The target was acyl carrier protein from Bacillota.

Target sequence: MEKKRIIEAIHEQVKAADFDDHGKAVLSMKDVADGQLIMDVLEELKSDTTFDFDFDLDKMELTVHNPEDDLDGFIRRHPSPQKCK

Starting antibody Fv, numbered sequentially along each chain: VH: EVQLVESGGGLVQPGGSLRLSCAASGFTVLYLNIHWVRQAPGKGLEWVASINDFFGKTSYADSVKGRFTISADTSKNTAYLQMNSLRAEDTAVYYCARLGTGKDLGGGFSRSLFYWGQGTLVTVSS VL: DIQMTQSPSSLSASVGDRVTITCRASQSVVSLLAWYQQKPGKAPKLLIYSADYLQSGVPSRFSGSRSGTDFTLTISSLQPEDFATYYCQQSYSYPFTFGQGTKVEIK

Folding the sequences together gives this model.
């Protein structure tokens, strides 16, 4: 399945990535899939609140933040939940 | 429907080993964010260990560090707790639990345990 | 480790009473504090997450609040089905410690 292949490719890059002092890694998606497929896969991955993905379609770059490496930074980028949305 | 089912509990002698399983189903996300929480008879809840499967990060309570190992098999949607060098004080009901998803939190952040299995009893006794 | 000191250890109240349970963290956990309800022979159930967010399906008589490192679970009008033990848990720093629990008995 094409989505499963893309998810596995992203996961392998994340496992191999060097996260910086802010728990951030920037990964190239140029050789993984086209931009629309990447966005569709990321929509499925957003279902887990322990992940923070930001995709730049023009650059084909995925920024990943690992909350386990920088929780305080992660909380600042994700403000406290609001009761009524 | 989201479900977590623990298995592998039983009676074991001190110094023995046991492997618990936590099978997850009904999630739309491939990854496992599983925690083990135990409760000794008549006592409160104690956090034991966790795995963030996506980032490969594990954590343990000091009381089990070096003796217990948490792992995950994403292809089976199953997490495991390998328990070695078991002691009488490890006697408890062991629950597996999972963090909430983005859908559960509406885009917010929390590491609260939204989903719980029904528990499996581990008894360590001569 | 962050210690979670929960009080009282137990209480008895009448149906309709306002019940308040407190949990104090030994250091800041920001708002990463949850409340769980556990009935005898059952797994815990999440009531409140992020200090004051009500989990889906939980009655609106339950609410949470935060003042610094002090957290409060309130039941505005106690019902017979609220007989249970309540636990707080911080999830800011590993290990994710629980309070010792509060047993609520209905008179």
């Amino acid at each position: 399945m094409e989505k499963k292949r893309i998810i596995e490719a992203i996961h392998e890059q994340v496992k191999a990535a060097d996260f910086d002092d802010h728990g951030k890694a920037v990964l190239s998606m140029k050789d993984v899939a086209d931009g629309q497929l990447i966005m569709d896969v990321l929509e499925e991955l957003k279902s887990d609140t322990t992940f923070d993905f930001d995709f730049d379609l023009d650059k084909m770059e995925l920024t990943v933040h690992n909350p386990e490496d920088d929780l305080d930074g992660f909380i600042r980028r994700h403000p406290s939940p609001q009761k009524c949305k | 429907e989201v479900q977590l089912v623990e298995s592998g509990g039983g009676l074991v002698q001190p110094g023995g080993s046991l492997r618990l399983s936590c099978a997850a189903s009904g999630f739309t996300v491939l990854y496992l964010n599983i925690h083990w929480v135990r409760q000794a008879p008549g006592k409160g809840l104690e956090w034991v260990a966790s795995i963030n499967d996506f980032f490969g990060k594990t954590s343990y309570a000091d009381s089990v560090k070096g003796r217990f190992t948490i792992s995950a098999d994403t292809s089976k949607n199953t997490a495991y707790l390998q328990m070695n060098s078991l002691r009488a004080e490890d006697t408890a009901v062991y629950y597996c639990a999972r963090l909430g998803t983005g859908k559960d939190l509406g885009g917010g952040f929390s590491r609260s345990l939204f989903y719980w299995g029904q528990g499996t009893l581990v008894t360590v006794s001569s | 480790d962050i210690q979670m000191t929960q009080s009282p250890s137990s209480l008895s109240a009448s149906v309709g009473d306002r019940v308040t349970i407190t949990c104090r963290a030994s250091q800041s956990v920001v708002s990463l504090l949850a409340w769980y309800q556990q009935k005898p022979g059952k797994a815990p159930k999440l009531l409140i997450y992020s200090a004051d967010y009500l989990q889906s399906g939980v009655p609106s008589r339950f609410s949470g609040s935060r003042s610094g490192t002090d957290f409060t679970l309130t039941i505005s009008s106690l019902q017979p089905e609220d007989f249970a033990t309540y636990y707080c848990q911080q999830s800011y720093s590993y290990p994710f410690t629980f309070g010792q629990g509060t047993k609520v008995e209905i008179k």

All structures and binding effects described here were predicted by a model, and none is an experimental result.

The first design carried light Y53N, which was predicted to be neutral. Light Tyr53 had hydrogen-bonded to the backbone of target Pro81 and rested against Lys83, whereas the shorter asparagine only grazed Lys83. New contacts between heavy Tyr31 and target Ile7 may have offset the loss. The starting sequence remained the current lead.

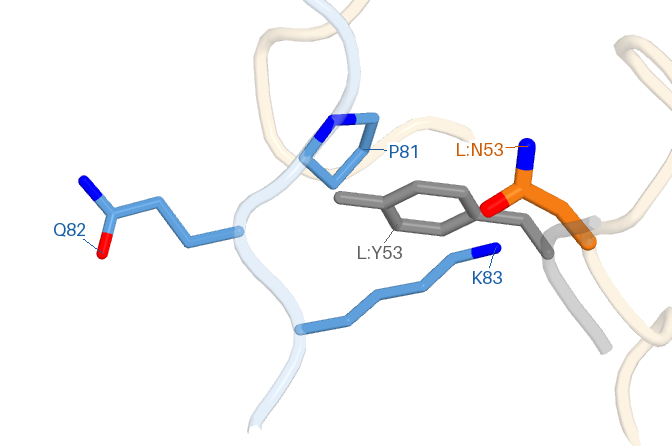
Light Y53N beside target Pro81, Gln82 and Lys83, with the old side chain in gray, the new one in orange and target residues in blue. Throughout, dashed lines are the polar contacts of just the one model drawn; the text goes by what most predictions agree on, which may be fewer bonds.

Heavy Y31L with heavy G102R came out ahead in the prediction. Leucine loosened the tyrosine's packing against target Leu45 and Phe51. Arginine, replacing a glycine that had made little contact, hydrogen-bonded to the backbone of target Lys46 and Phe51. Its long side chain suits exposed carbonyls and plausibly supplied the gain, although neither mutation was tested alone. Both were kept.

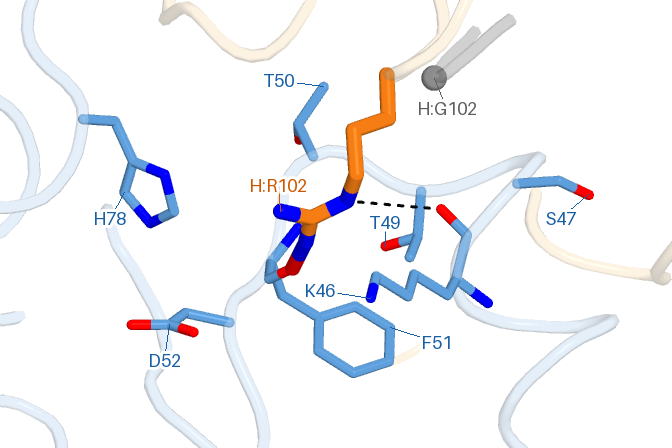
Heavy G102R among target Lys46, Ser47, Phe51 and Asp52.

Pairing light S50N with light Y92T left predicted binding about the same. Threonine gave up the tyrosine's hydrogen bond to target Asp72 and most of its contact with Leu71, while light Asn50 found no stable partner. Added contacts between heavy Arg102 and target Thr50 perhaps compensated. Neither mutation was adopted.

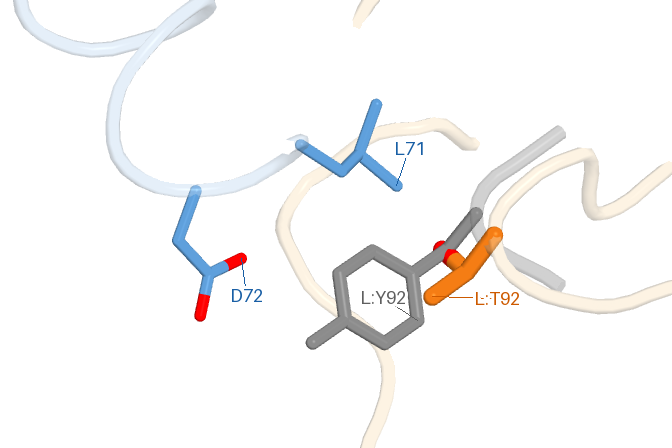
Light Y92T next to target Leu71 and Asp72.

Heavy D53P was computed to be favorable and joined the current lead. Both aspartate and proline hydrogen-bonded to target His11 through the backbone, so the benefit was probably indirect, with proline stiffening CDR-H2 in a useful shape. Elsewhere, heavy Asn33 gained a hydrogen bond to target Glu68, and heavy Lys103 paired its backbone with that of target Ser47.

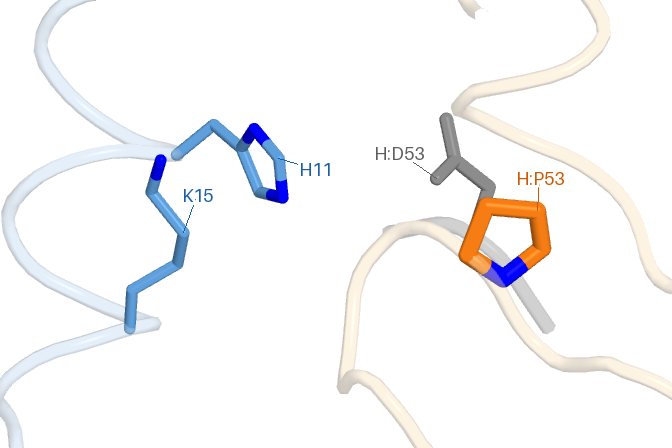
Heavy D53P near target His11 and Lys15.

The design combining heavy R111V and light Y92F fell far behind in the prediction and was dropped. Heavy Arg111 had formed a salt bridge with target Glu68, and light Tyr92 a hydrogen bond with target Asp72. Neither nonpolar replacement can make such bonds, a likely cause, but the complex could not be modelled reliably enough to check.

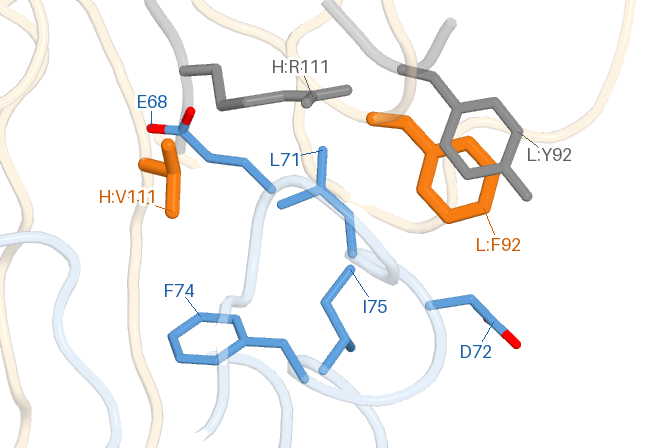
Light Y92F and heavy R111V with target Glu68, Leu71 and Asp72.

Heavy F55Y plus heavy F109A was predicted to be strongly deleterious. The tyrosine hydrogen-bonded to the backbone of target His65 but no longer packed against Val64. Alanine reached target Phe74 and Ile75 while losing the ring's contacts with Thr50, Pro67 and Leu71. Poorer coverage of either largely nonpolar patch could have been responsible, and both phenylalanines stayed.

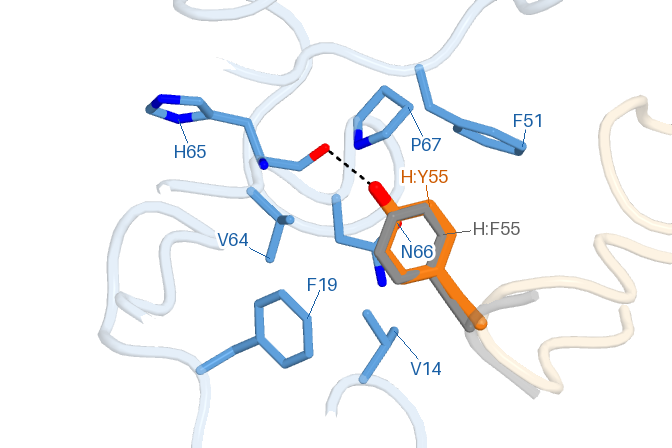
Heavy F55Y among target Val14, Phe19, Phe51, Val64 and His65.

Together, heavy G100L, heavy R102N and light Y94N were computed to be unfavorable and were discarded. Heavy Asn102 still bonded to the target backbone but lacked arginine's salt bridge to target Asp52, suggesting that charge mattered here. Light Asn94 lost the tyrosine's hydrogen bond and packing with target Glu68, and heavy Leu100, like glycine, merely brushed target Thr50.

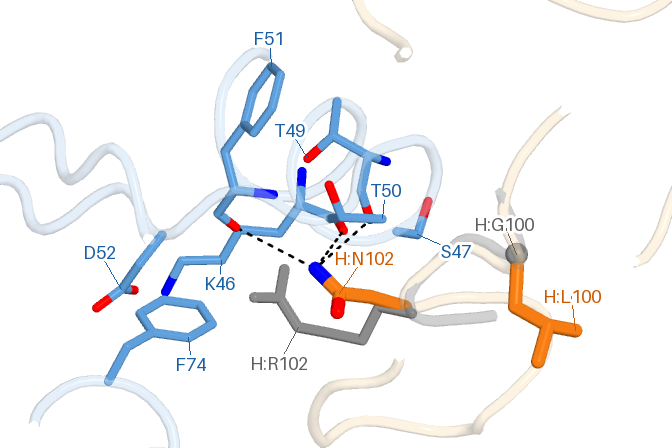
Heavy R102N and G100L near target Lys46, Thr49, Thr50, Phe51 and Asp52.

With heavy F55Y and light Y94R, the design came out far behind in the prediction, so the current lead stood. Heavy Phe55 had nestled among target Val14, Phe19, Phe51 and Val64, and light Tyr94 had bonded to target Glu68. Arginine might seem a natural partner for that glutamate, but no dependable bound structure emerged to show what either replacement did.

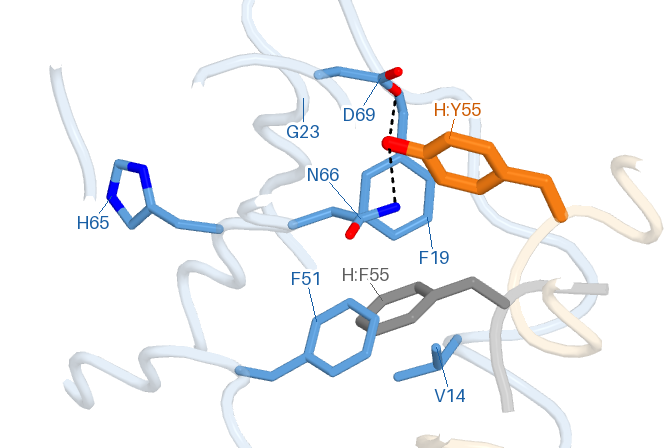
Heavy F55Y with target Val14, Phe19, Phe51 and Asn66.

Heavy L32Q, heavy N33E and light S31I were predicted to be strongly beneficial, and all were carried forward. Heavy Gln32 traded packing against target Thr49 for a hydrogen bond to the Asp48 backbone. Light Ile31 met target Ile75, a good nonpolar match where serine had made no lasting contact. These gains may have outweighed two apparent costs: heavy Glu33 put a like charge beside target Glu68 in place of a hydrogen bond, and light Asp52 lost its salt bridge to target Lys83.

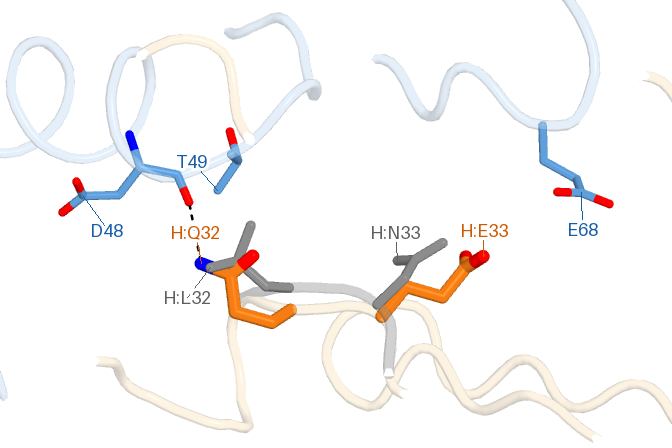
Heavy L32Q and N33E beside target Asp48, Thr49 and Glu68.

A design with heavy L99G and heavy S110A came out ahead in the prediction and became the current lead. Their own contacts did not explain this: position 99 had no steady partner, and position 110 only skimmed target Thr50, before and after. A shift in CDR-H3 shape was possible. Elsewhere, heavy Leu31 gained packing with target Thr49, and light Tyr53 bonded to the backbone of target Ser80.

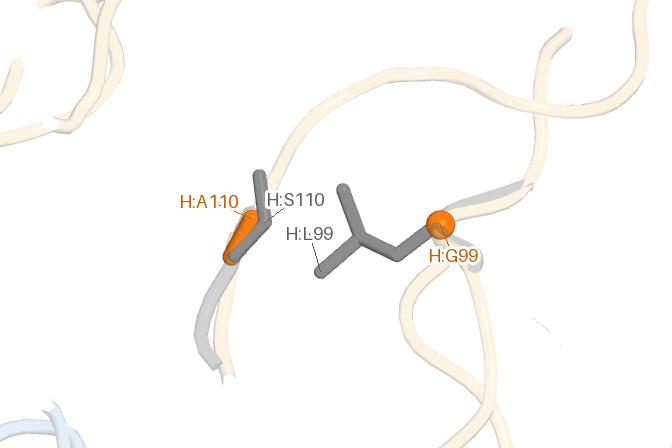
Heavy S110A and L99G, with no target residue near enough to draw.

Heavy F55G and heavy L105N were computed to be highly unfavorable and were not retained. Glycine removed the ring that had covered target Val14, Phe19, Phe51 and Val64, whereas heavy Leu105 had been only marginally in contact. The missing ring was thus the likelier cause, though the model could not place this antibody with confidence.

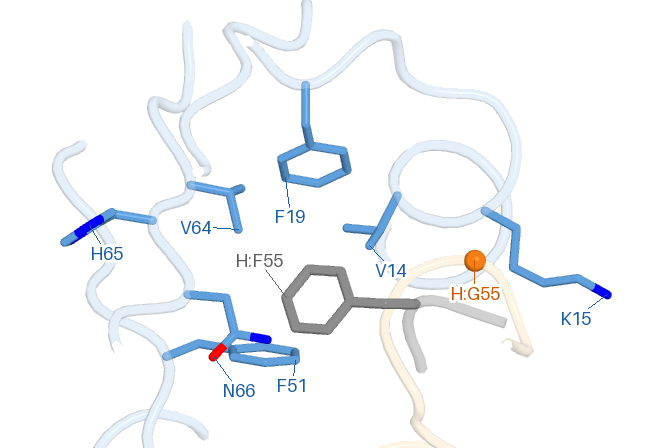
Heavy F55G facing target Val14, Phe19, Phe51 and Val64.

Combining heavy N52L with heavy A110T put the design far behind the current lead in the prediction. Leucine packed more closely against target Phe51 than asparagine had, and threonine remained at the fringe of target Thr50. However, heavy Arg111 lost its salt bridge to target Glu68, and light Asp52 and Tyr53 lost hydrogen bonds to the target's C-terminal backbone. The bulkier side chains may have displaced the surrounding loops, and neither was kept.

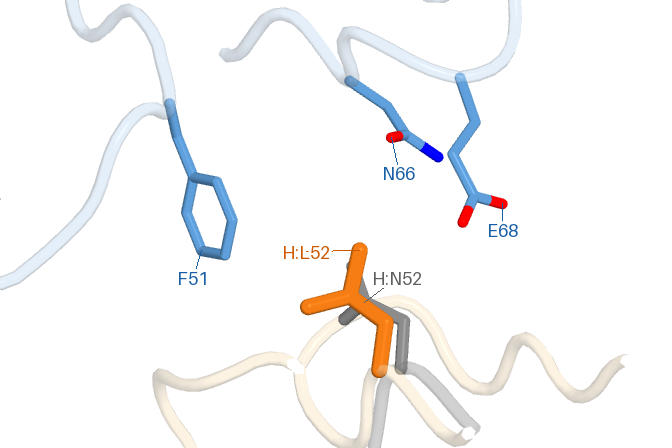
Heavy N52L near target Phe51, Asn66 and Glu68.

Heavy L30Q, heavy L31N and light Y53E were predicted to be markedly deleterious and were set aside. Heavy Gln30 still lay against target His11, while heavy Asn31 exchanged packing with target Leu45 and Thr49 for a hydrogen bond to His11. Light Glu53 bonded to target Ser80 and touched Pro81, but lacked the tyrosine's packing along Ser80, Gln82 and Lys83. Polar contacts seemed a poor substitute for the lost packing.

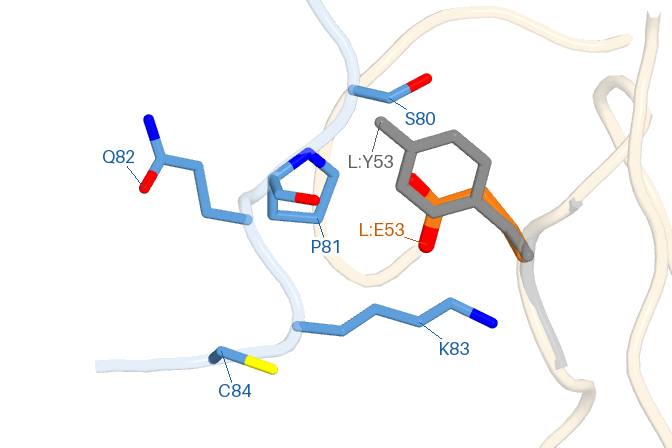
Light Y53E along target Ser80 through Cys84.

For heavy F55S with light Y92K, the computed effect was very unfavorable, leaving the current lead unchanged. Serine offered little to the hydrophobic patch around target Phe19. Lysine could in principle have paired with target Asp72, but it replaced a tyrosine that had both bonded to that residue and covered Leu71. With no trustworthy model of the complex, these explanations remained tentative.

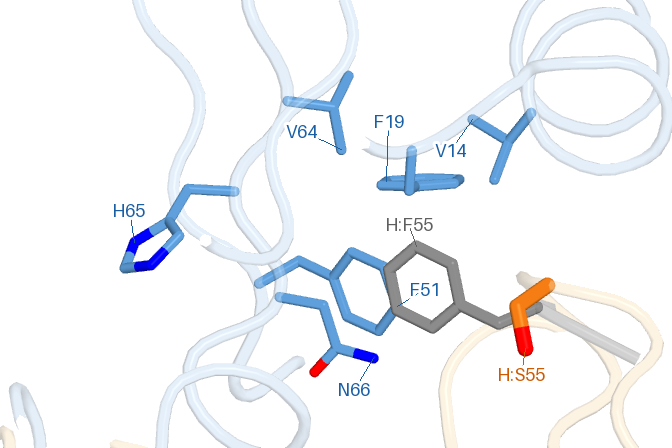
Heavy F55S opposite target Val14, Phe19, Phe51 and Val64.

Heavy F55L and heavy F109Y came out far behind in the prediction and went no further. Leucine kept contact with target Phe19, Phe51 and Asn66 but lost Val14 and Val64. Tyrosine packed only against target Phe74, giving up Thr50, Pro67, Leu71 and Ile75. Even conservative changes in size or polarity appeared to disturb at least one of these sites.

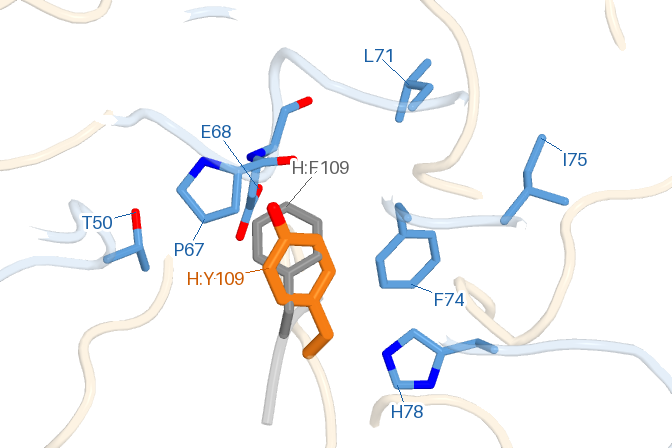
Heavy F109Y among target Thr50, Pro67, Leu71, Phe74 and Ile75.

Heavy F55W alongside heavy F109S was predicted to be severely deleterious, and the pair was rejected. Tryptophan preserved the phenylalanine's contacts and added target His65 and Pro67. Serine made no stable contact, and heavy Arg102 lost bonds to the backbone of target Lys46 and Thr50. The vacated patch around target Leu71 and Phe74 was the likelier problem, although a cost from tryptophan could not be excluded.

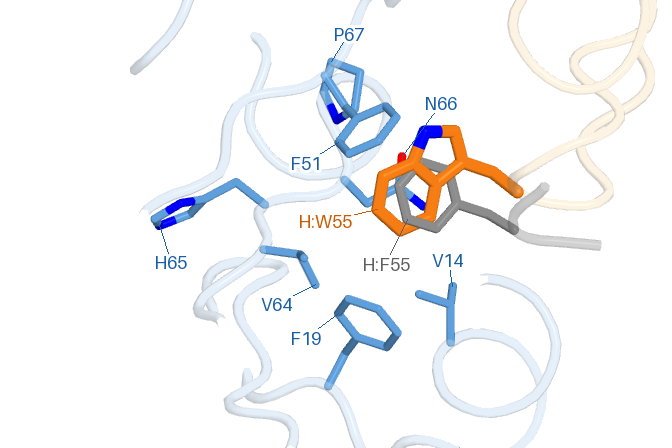
Heavy F55W with target Val14, Phe19, Phe51, His65 and Pro67.

The best design overall carried heavy Y31L, L32Q, N33E, D53P, L99G, G102R and S110A, plus light S31I. It came out far ahead of the start in the prediction, with a confidently modelled interface.

Final sequence: VH: EVQLVESGGGLVQPGGSLRLSCAASGFTVLLQEIHWVRQAPGKGLEWVASINPFFGKTSYADSVKGRFTISADTSKNTAYLQMNSLRAEDTAVYYCARGGTRKDLGGGFARSLFYWGQGTLVTVSS VL: DIQMTQSPSSLSASVGDRVTITCRASQSVVILLAWYQQKPGKAPKLLIYSADYLQSGVPSRFSGSRSGTDFTLTISSLQPEDFATYYCQQSYSYPFTFGQGTKVEIK

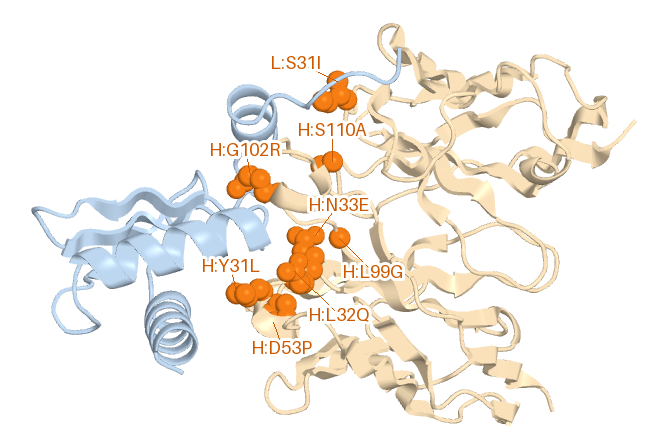
The whole final complex, with the target in pale blue, the binder in pale orange and side chains that differ from the start as orange spheres.

Against this target, the predictions favored two nonpolar aromatic anchors: heavy Phe55 against target Val14, Phe19, Phe51 and Val64, and heavy Phe109 against target Pro67, Leu71, Phe74 and Ile75. Every design replacing either fell far behind, though always with more than one mutation present. They also favored two positive side chains, heavy Arg102 for target Asp52 and the nearby backbone, and heavy Arg111 for target Glu68.

Around that core, the preferred design had a hydrogen-bond donor at heavy 32, an aliphatic side chain at light 31 for target Ile75, small residues at heavy 99 and 110, and proline at heavy 53, the only gain isolated to one mutation. Light Tyr53 and Tyr92 each proved replaceable in one design. The predictions argued against shrinking the anchors or making them polar, removing the arginine charges, or adding bulk at heavy 52 and 110 together.